# Nanobody edits at the interface with FliS

The target is the bacterial flagellar protein FliS.

Target sequence: MVLLFEGAVRFLERARLALESRDTAAFHHNLNRADAILDELLATLDLSQGEIASRLQGIYVFCKRQLADARLARDSAAVARVARWLRELGEAFDAASRTLRSETGAHAPGGAVRA

Starting nanobody, numbered sequentially: QVQLQESGGGLVQAGGSLRLSCTASGRTISTLGVGWFRQAPGKEREFVATVSSDGSSTDYADSVKGRFTISRDNAKNTVYLQMNSLKPEDTAVYYCAADRVDGFRTEIMFHYWGQGTQVTVSS

The predicted pose of the binder on its target:
């Protein structure tokens, strides 16, 4: 999950750079790559896991709509905004993962003490 | 169907304090996580602070840690942002936002938004 968010952000930043250099083919290519990652995020959602999964589904669909509109308008600011949202989501999930490892590690010093 | 209304904005000198209020109507705020966001002219909206629906967890942007405090008073259906040691860089329109899902600081997770209140910090 976190790697998918990071990948989408990189493609969206490349799309912004392509707009700045007026490279229309690269702009569409990088948007297509980011859109495909949003499709993968949607395909891997488990909606039986409750409200957070339903919220993420709505967010991913909304991001796809925002990118479709930005493509038509060639709106660099809208592309950057979606990239920021996905980066922030990825950071939230990465922080939760690190918190779990840190709590396990703090408890696990007792593993060496078990001896 | 939740309406959020901010109040308490205004003009203050650097080093001063202000307290913003966010009052909900149409629904109790006790079931909602609440965040404060701000937007300076020509800049993107940024996260300021959040408090969970049960009040057990708070989070702050690095730029305001130690100076701002978020709190809630469910009996008054209100969330507060106490802003101390204000700087000219804190000048912005401040928005209250709310959602049923706690634990996120990104604006896209917040469904309900107020109209904003202006805070201006003079040097």
């Amino acid at each position: 999950m976190v790697l998918l968010f990071e990948g989408a952000v990189r493609f969206l930043e490349r799309a912004r750079l392509a707009l700045e250099s007026r490279d229309t083919a690269a702009f569409h290519h990088n948007l297509n790559r980011a859109d495909a990652i949003l499709d993968e995020l949607l395909a891997t959602l488990d909606l039986s896991q409750g409200e957070i999964a339903s919220r993420l589904q709505g967010i991913y669909v909304f991001c796809k709509r925002q990118l479709a509109d930005a493509r038509l308008a060639r709106d660099s600011a809208a592309v950057a905004r979606v990239a920021r949202w996905l980066r922030e989501l990825g950071e939230a999930f990465d922080a939760a993962s690190r918190t779990l490892r840190s709590e396990t590690g703090a408890h696990a010093p007792g593993g060496a003490v078990r001896a | 169907q939740v309406q959020l209304q901010e109040s308490g904005g205004g003009l203050v000198q650097a080093g001063g304090s202000l307290r913003l209020s966010c009052t909900a109507s149409g629904r109790t705020i006790s079931t909602l996580g609440v965040g404060w966001f701000r937007q300076a002219p020509g800049k993107e909206r940024e996260f300021v602070a959040t408090v969970s629906s049960d009040g057990s967890s708070t989070d702050y942007a690095d730029s305001v840690k130690g100076r701002f405090t978020i709190s809630r008073d469910n009996a008054k259906n209100t969330v507060y942002l106490q802003m101390n040691s204000l700087k000219p860089e804190d000048t912005a329109v401040y928005y209250c936002a709310a959602d049923r899902v706690d634990g996120f600081r990104t604006e896209i997770m917040f469904h309900y938004w107020g109209q904003g209140t202006q805070v201006t910090v003079s040097s």

Nothing here is measured: all structures and effects on binding are computed predictions.

## CDR3 and the target helices

The first design changes binder methionine 109 to tyrosine and phenylalanine 110 to leucine. Met109 packs against target Ile59 and Leu89 and makes a backbone hydrogen bond with Arg55, which Phe110 only grazes. The binder is predicted to bind far less strongly than the start. No reliable pose emerges, and neither edit can be singled out.

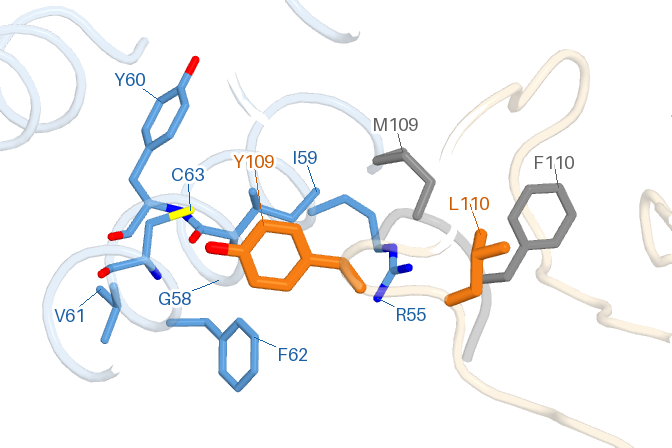
Methionine 109 to tyrosine and phenylalanine 110 to leucine, overlaid on the earlier pose near target Arg55, Ile59 and Phe62, with old side chains gray, new ones orange and target residues blue. Only one of the repeated predictions is pictured each time, with dashes for its possible hydrogen bonds; the text goes by what most predictions agree on, which may be fewer bonds.

The next design changes binder aspartate 102 to glutamate and histidine 111 to glutamine. Asp102 has no stable contact, and His111 brushes target Arg55. Predicted affinity increases, and both edits are carried forward. Neither residue gains a contact, so the interface does not explain the improvement.

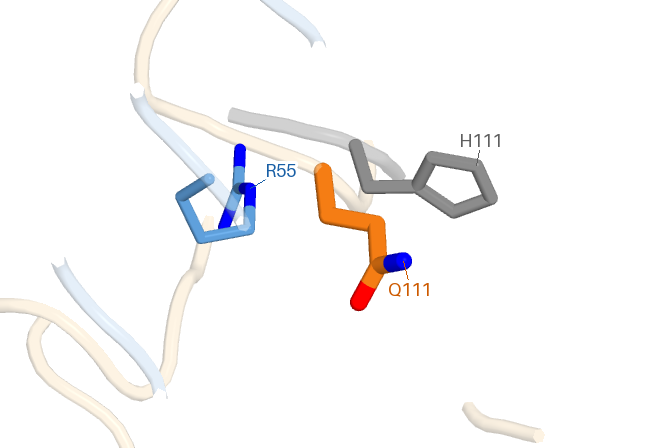
Histidine 111 to glutamine beside target Arg55.

Binder aspartate 99 to tryptophan and isoleucine 108 to tyrosine replace residues that form a salt bridge to target Arg55 and pack against Ile59, Phe62 and Trp85, respectively. This design is expected to bind far worse than the best design so far. Its placement is uncertain; lost charge and added bulk could both contribute.

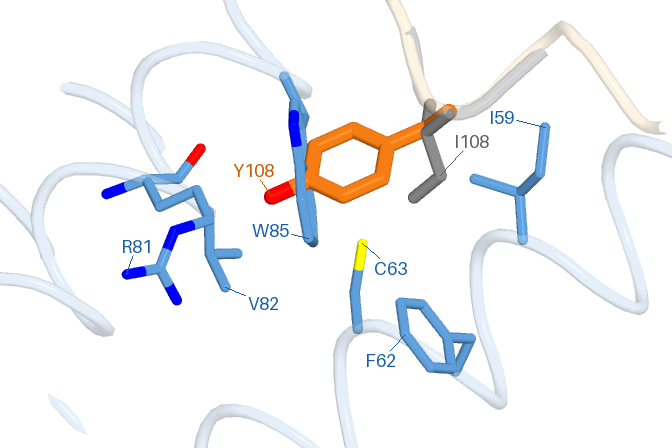
Isoleucine 108 to tyrosine, overlaid on the earlier pose near target Ile59, Phe62 and Trp85.

Binder arginine 100 to valine is paired with isoleucine 108 to proline. Arg100 forms a salt bridge with target Glu51, while Ile108 lies against Ile59, Phe62 and Trp85. In predicted binding, the pair makes the binder inferior. In a shifted pose, Val100 packs against target Glu51, Ile52 and Arg55, and Pro108 keeps only Phe62. Binder Arg27 picks up Glu51, but framework Glu44 loses its bridges to target Arg81 and Arg84. Thinner packing at 108 may be part of the cost.

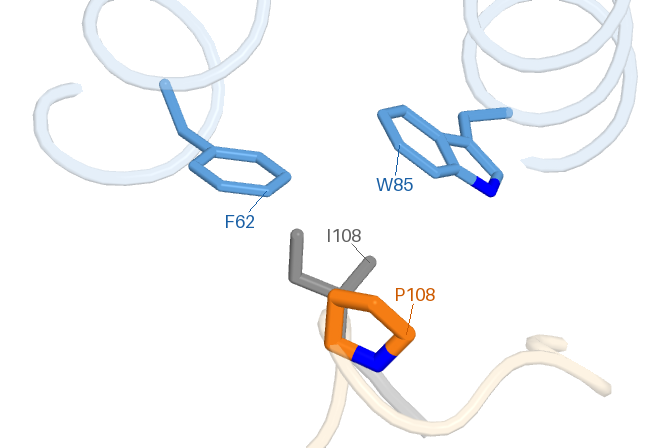
Isoleucine 108 to proline near target Phe62 and Trp85, with the old binder overlaid on the new pose.

## Around target Ile52 and Ala92

Binder serine 57 to leucine, in CDR2, accompanies phenylalanine 104 to glutamate. Ser57 has no lasting contact, whereas Phe104 rests on target Ile52, Leu89, Ala92 and Phe93. Modelled binding is much weaker, with no dependable pose. A carboxylate probably suits this hydrophobic patch poorly.

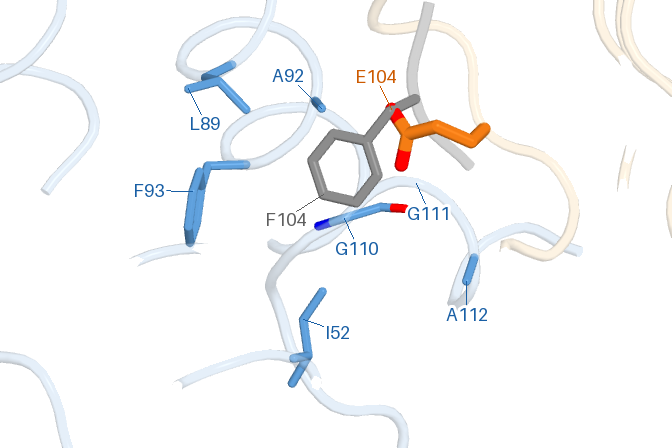
Phenylalanine 104 to glutamate near target Ile52, Leu89, Ala92 and Phe93.

Binder valine 101 to leucine lengthens a side chain that touches target Glu51 and Ile52. Predicted affinity rises, and this becomes the best design so far. Leu101 keeps those contacts and reaches target Arg55, while binder Glu107 regains a hydrogen bond to target Trp85. The longer hydrocarbon likely covers this surface more fully.

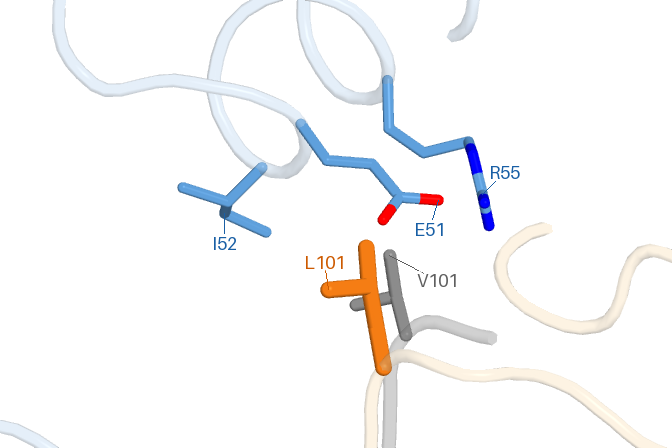
Valine 101 to leucine beside target Glu51, Ile52 and Arg55.

Binder arginine 100 to tyrosine and glycine 103 to asparagine change the residues that bridge to target Glu51 and graze Ala92. The design is predicted to bind much worse. Tyr100 only skims Glu51, Asn103 finds no stable partner, and binder Phe104 leaves target Leu89 and Phe93. Both charge pairing and loop shape may suffer.

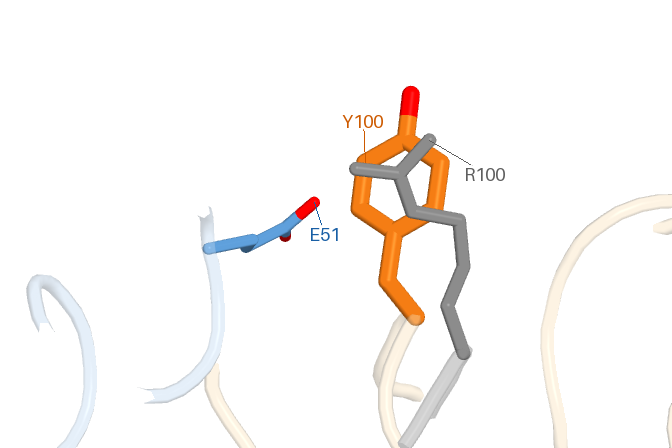
Arginine 100 to tyrosine beside target Glu51.

Binder aspartate 99 to alanine and phenylalanine 104 to glycine remove the groups that pair with target Arg55 and cover the patch around Leu89. In modelled binding, the result is far inferior to the best design so far. No convincing pose remains, consistent with losing a charged and a hydrophobic anchor together.

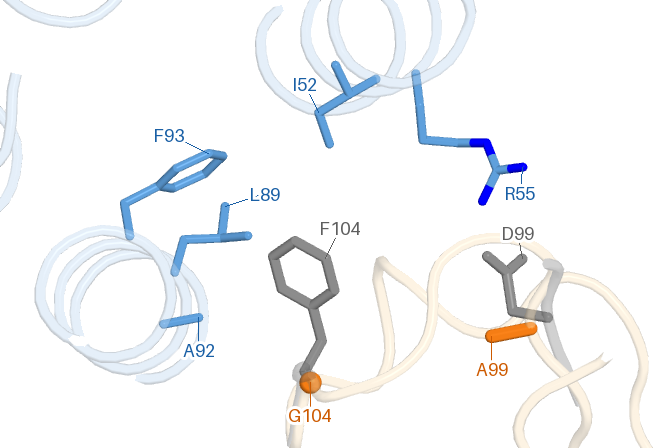
Aspartate 99 to alanine and phenylalanine 104 to glycine, overlaid on the earlier pose near target Arg55, Leu89 and Phe93.

## Along target Trp85, Glu88 and Arg55

The next edits are binder threonine 106 to leucine and isoleucine 108 to tryptophan. Thr106 hydrogen-bonds to target Glu88 and packs against it and Leu89; Ile108 contacts Ile59 and Trp85. The binder is expected to bind far less strongly and cannot be placed reliably. Leucine lacks a hydroxyl, and tryptophan may be too large.

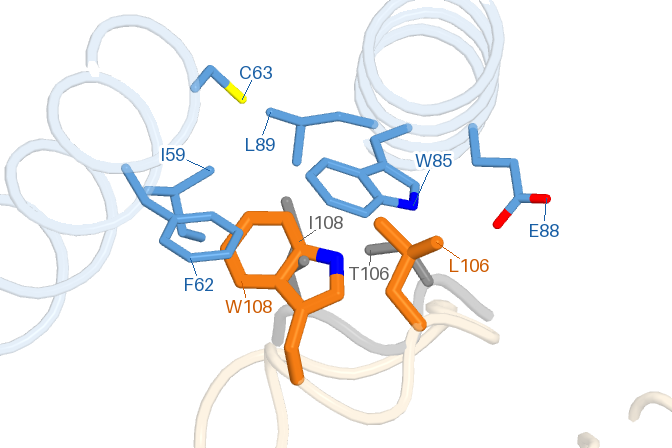
Threonine 106 to leucine and isoleucine 108 to tryptophan near target Ile59, Trp85 and Glu88.

Binder leucine 101 to glutamine comes with glutamine 111 to valine. Leu101 covers target Glu51, Ile52 and Arg55, and Gln111 brushes Arg55. Predicted affinity is roughly maintained, and the edits are not kept. Gln101 touches only Ile52, and Val111 remains peripheral, suggesting some tolerance at both positions.

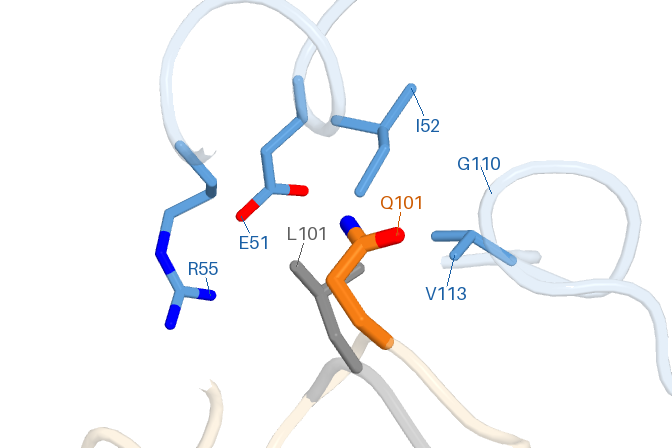
Leucine 101 to glutamine near target Glu51, Ile52 and Arg55.

Binder methionine 109 to glutamine is combined with glutamine 111 to tyrosine. Met109 packs against target Arg55 and Ile59, with Gln111 at the fringe of Arg55. This design is predicted to bind far worse and has no settled pose. A polar amide may be a poor neighbour for Ile59, although Tyr111 could share responsibility.

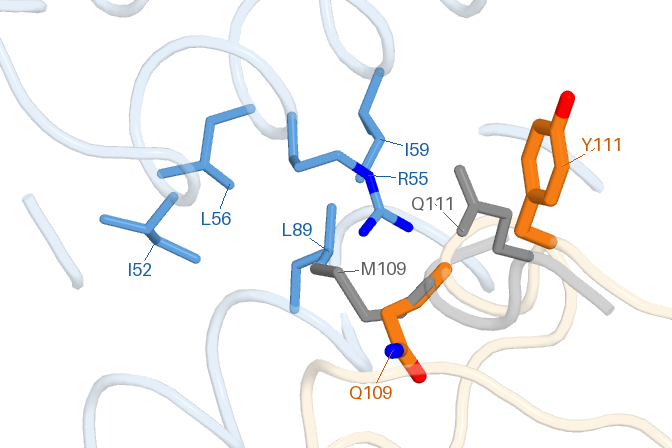
Methionine 109 to glutamine and glutamine 111 to tyrosine near target Arg55, Ile59 and Leu89.

Binder leucine 101 to tyrosine and threonine 106 to valine change the residues that pack around target Ile52 and hydrogen-bond to Glu88. They are expected to make the binder inferior. Tyr101 adds hydrogen bonds to target Glu51 and the Ile52 backbone and reaches Val113. Val106 packs against target Trp85, Glu88 and Leu89 but loses the hydrogen bond, and binder Phe104 leaves Ile52. These losses may outweigh the gains.

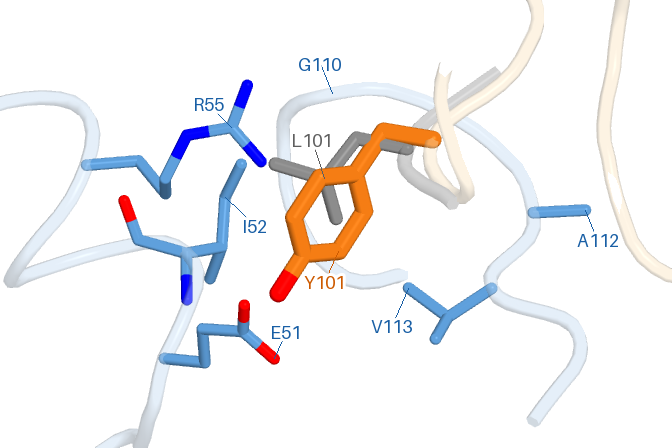
Leucine 101 to tyrosine near target Glu51, Ile52, Arg55 and Val113.

## The charged margins, target Glu51 and Arg84

Binder arginine 100 to glutamine and glycine 103 to tyrosine change the residues that bridge to target Glu51 and graze Ala92. Computed binding is much weaker. Gln100 makes a neutral hydrogen bond to Glu51, while Tyr103 engages target His107 and Arg114. The pose moves and binder Phe104 loses target Leu89, so the outlying contacts may come at the expense of central ones.

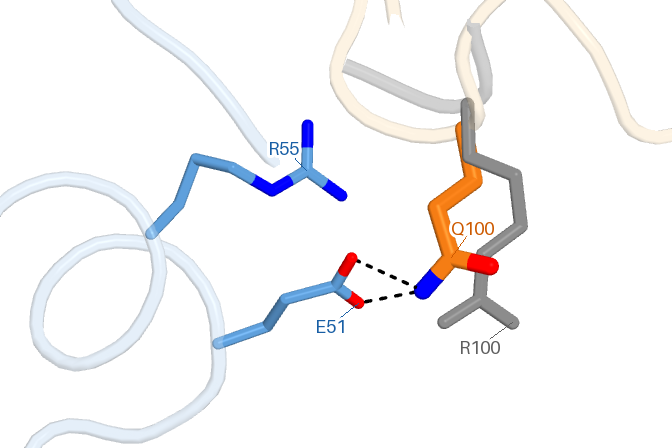
Arginine 100 to glutamine near target Glu51 and Arg55.

Binder leucine 101 to lysine and threonine 106 to isoleucine replace residues lying against target Glu51, Ile52 and Arg55, and against Glu88 and Leu89, respectively. Predicted affinity falls sharply, and no reliable pose is found. Lysine may be repelled by Arg55, and isoleucine offers Glu88 no hydroxyl.

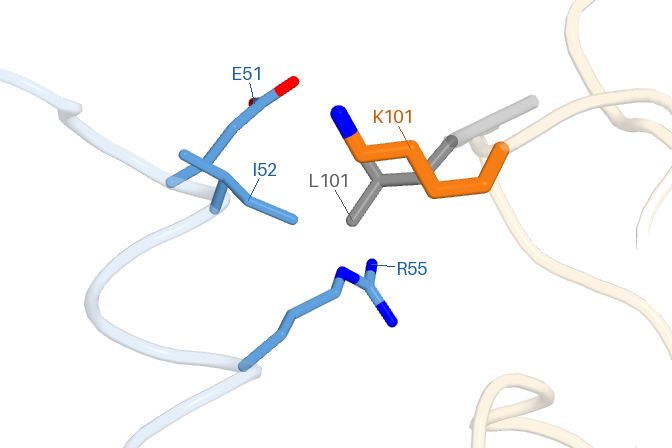
Leucine 101 to lysine near target Glu51, Ile52 and Arg55.

Binder serine 57 to tyrosine accompanies glutamate 107 to aspartate. Ser57 lacks a stable contact; Glu107 bridges to target Arg84 and both hydrogen-bonds and packs with Trp85. The design is expected to bind far worse, with its pose unresolved. Aspartate may be too short, though an effect of Tyr57 cannot be excluded.

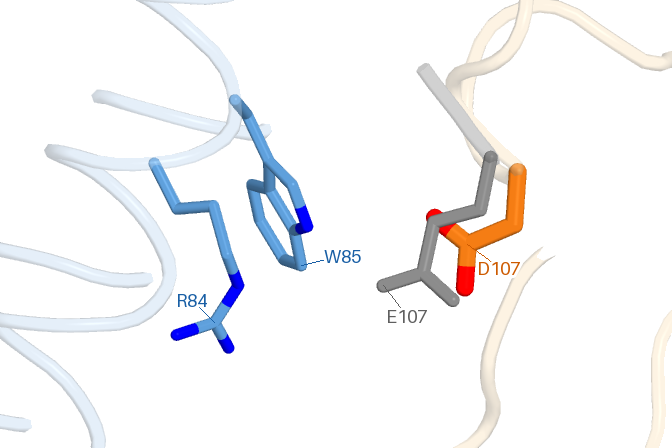
Glutamate 107 to aspartate near target Arg84 and Trp85.

Binder arginine 100 to lysine and phenylalanine 104 to leucine modify the bridge to target Glu51 and the contact with Ile52, Leu89, Ala92 and Phe93. In computed binding, the pair leaves the binder far inferior. Lys100 preserves the bridge, but the pose shifts, Leu104 has no stable contact, and binder Thr106 loses its bond to target Glu88. In this setting, the smaller side chain at 104 seems unable to hold the patch.

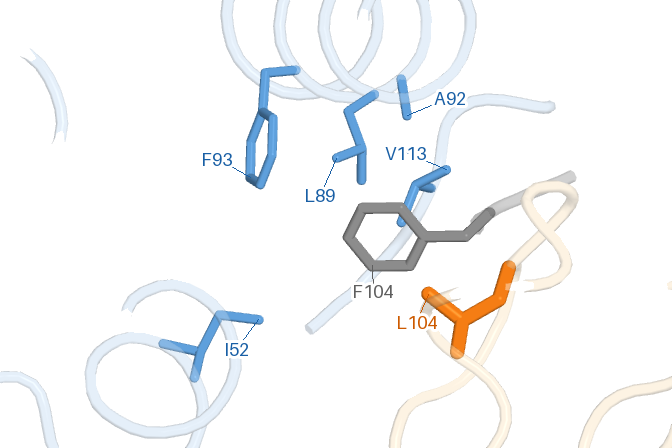
Phenylalanine 104 to leucine near target Ile52, Leu89, Ala92 and Phe93.

Binder leucine 101 to methionine and glutamate 107 to leucine alter the packing around target Ile52 and the polar links to Arg84 and Trp85. The binder is predicted to bind far less strongly. Met101 trades target Glu51 for Val113, and Leu107 only skims Trp85 and Glu88. Losing the carboxylate is a likely cause, despite a new bridge from binder Glu102 to target Arg114.

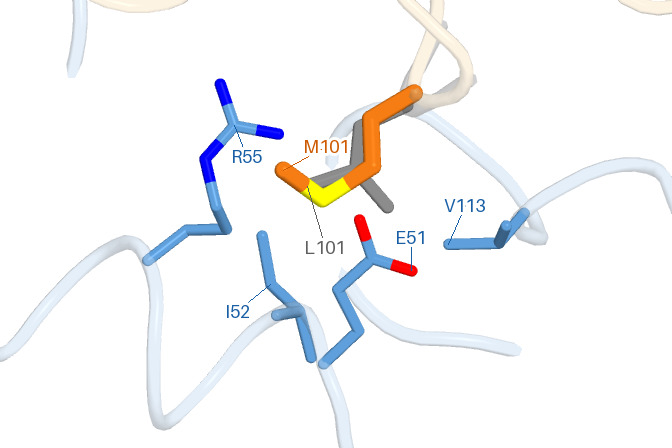
Leucine 101 to methionine near target Glu51, Ile52, Arg55 and Val113.

## The CDR3 loop over target Leu89 and Ala92

Binder glycine 103 to asparagine, now alone, replaces a residue that grazes target Ala92. Predicted affinity decreases. Asn103 only brushes target Ala112, and the contacts offer little explanation; glycine may allow a backbone shape the loop needs. The larger drop seen alongside Tyr100 suggests that edit has its own cost.

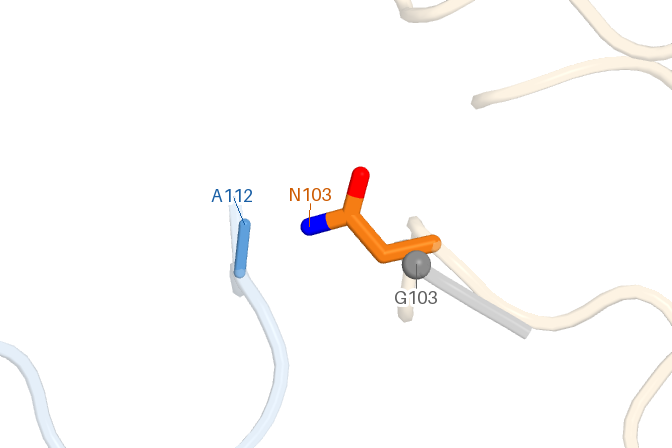
Glycine 103 to asparagine near target Ala112.

Binder phenylalanine 104 to leucine returns, with methionine 109 to phenylalanine. Phe104 covers target Ile52, Leu89, Ala92 and Phe93, while Met109 contacts Arg55 and Ile59. This design is predicted to bind better, and both edits are kept. In a shifted pose, Phe109 spans target Ile59, Trp85, Glu88 and Leu89, and Leu104 settles against Glu88, Leu89 and Ala92. Binder Arg27, in CDR1, takes over the Glu51 bridge from Arg100, and binder Glu44 loses its bridges. The ring at 109 may compensate for the smaller residue at 104, but it is not tested alone.

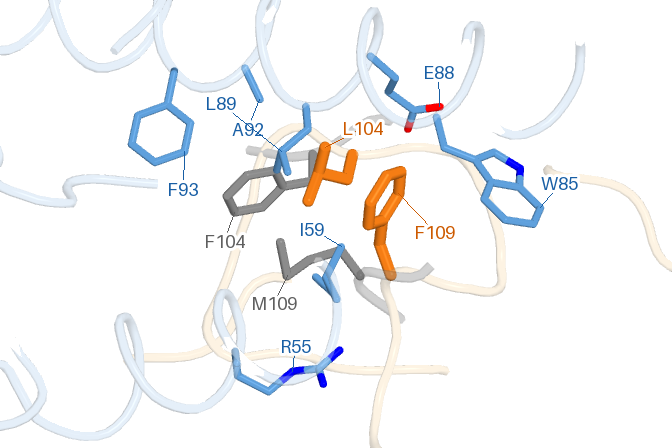
Methionine 109 to phenylalanine and phenylalanine 104 to leucine near target Ile59, Trp85, Glu88, Leu89 and Ala92.

## The overall interface

The best design overall carries Leu101, Glu102, Leu104, Phe109 and Gln111. It is predicted to bind far better than the start, with a confidently modelled interface.

Its sequence is: QVQLQESGGGLVQAGGSLRLSCTASGRTISTLGVGWFRQAPGKEREFVATVSSDGSSTDYADSVKGRFTISRDNAKNTVYLQMNSLKPEDTAVYYCAADRLEGLRTEIFFQYWGQGTQVTVSS

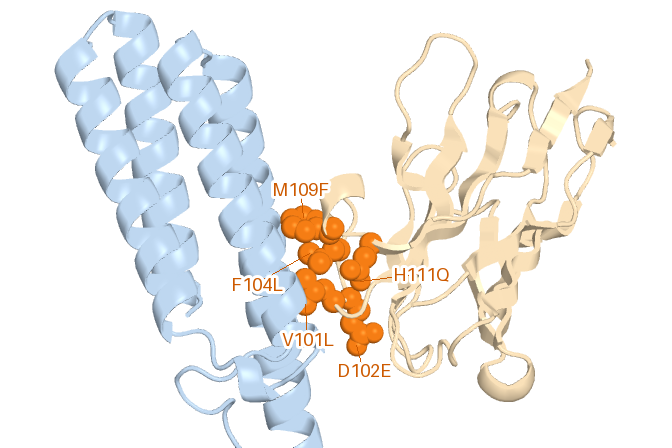
The whole final complex, with the target pale blue, the binder pale orange and side chains that differ from the start as orange spheres.

The predictions favor a CDR3 that covers the target's hydrophobic helical surface. Binder Ile108 meets target Phe62 and Trp85, Phe109 spans Ile59, Trp85 and Leu89, and Leu104 covers Leu89 and Ala92. Leucine at 104 is favored only in the design that also has Phe109. At binder position 101, leucine is predicted to outperform valine and ends up against target Arg55 and Leu56.

Around this core, the predictions favor binder Asp99 opposite target Arg55, an arginine opposite Glu51, and the Thr106 hydroxyl at Glu88. Binder Arg100 and Glu107 appear worth keeping, although their salt bridges are absent from the final pose.

The predictions disfavor large aromatics or proline at binder position 108, charge or glycine at 104, glutamine at 109, purely hydrophobic residues at 106, and replacing Gly103. Most of these cautions rest on paired edits; only asparagine at 103 is isolated.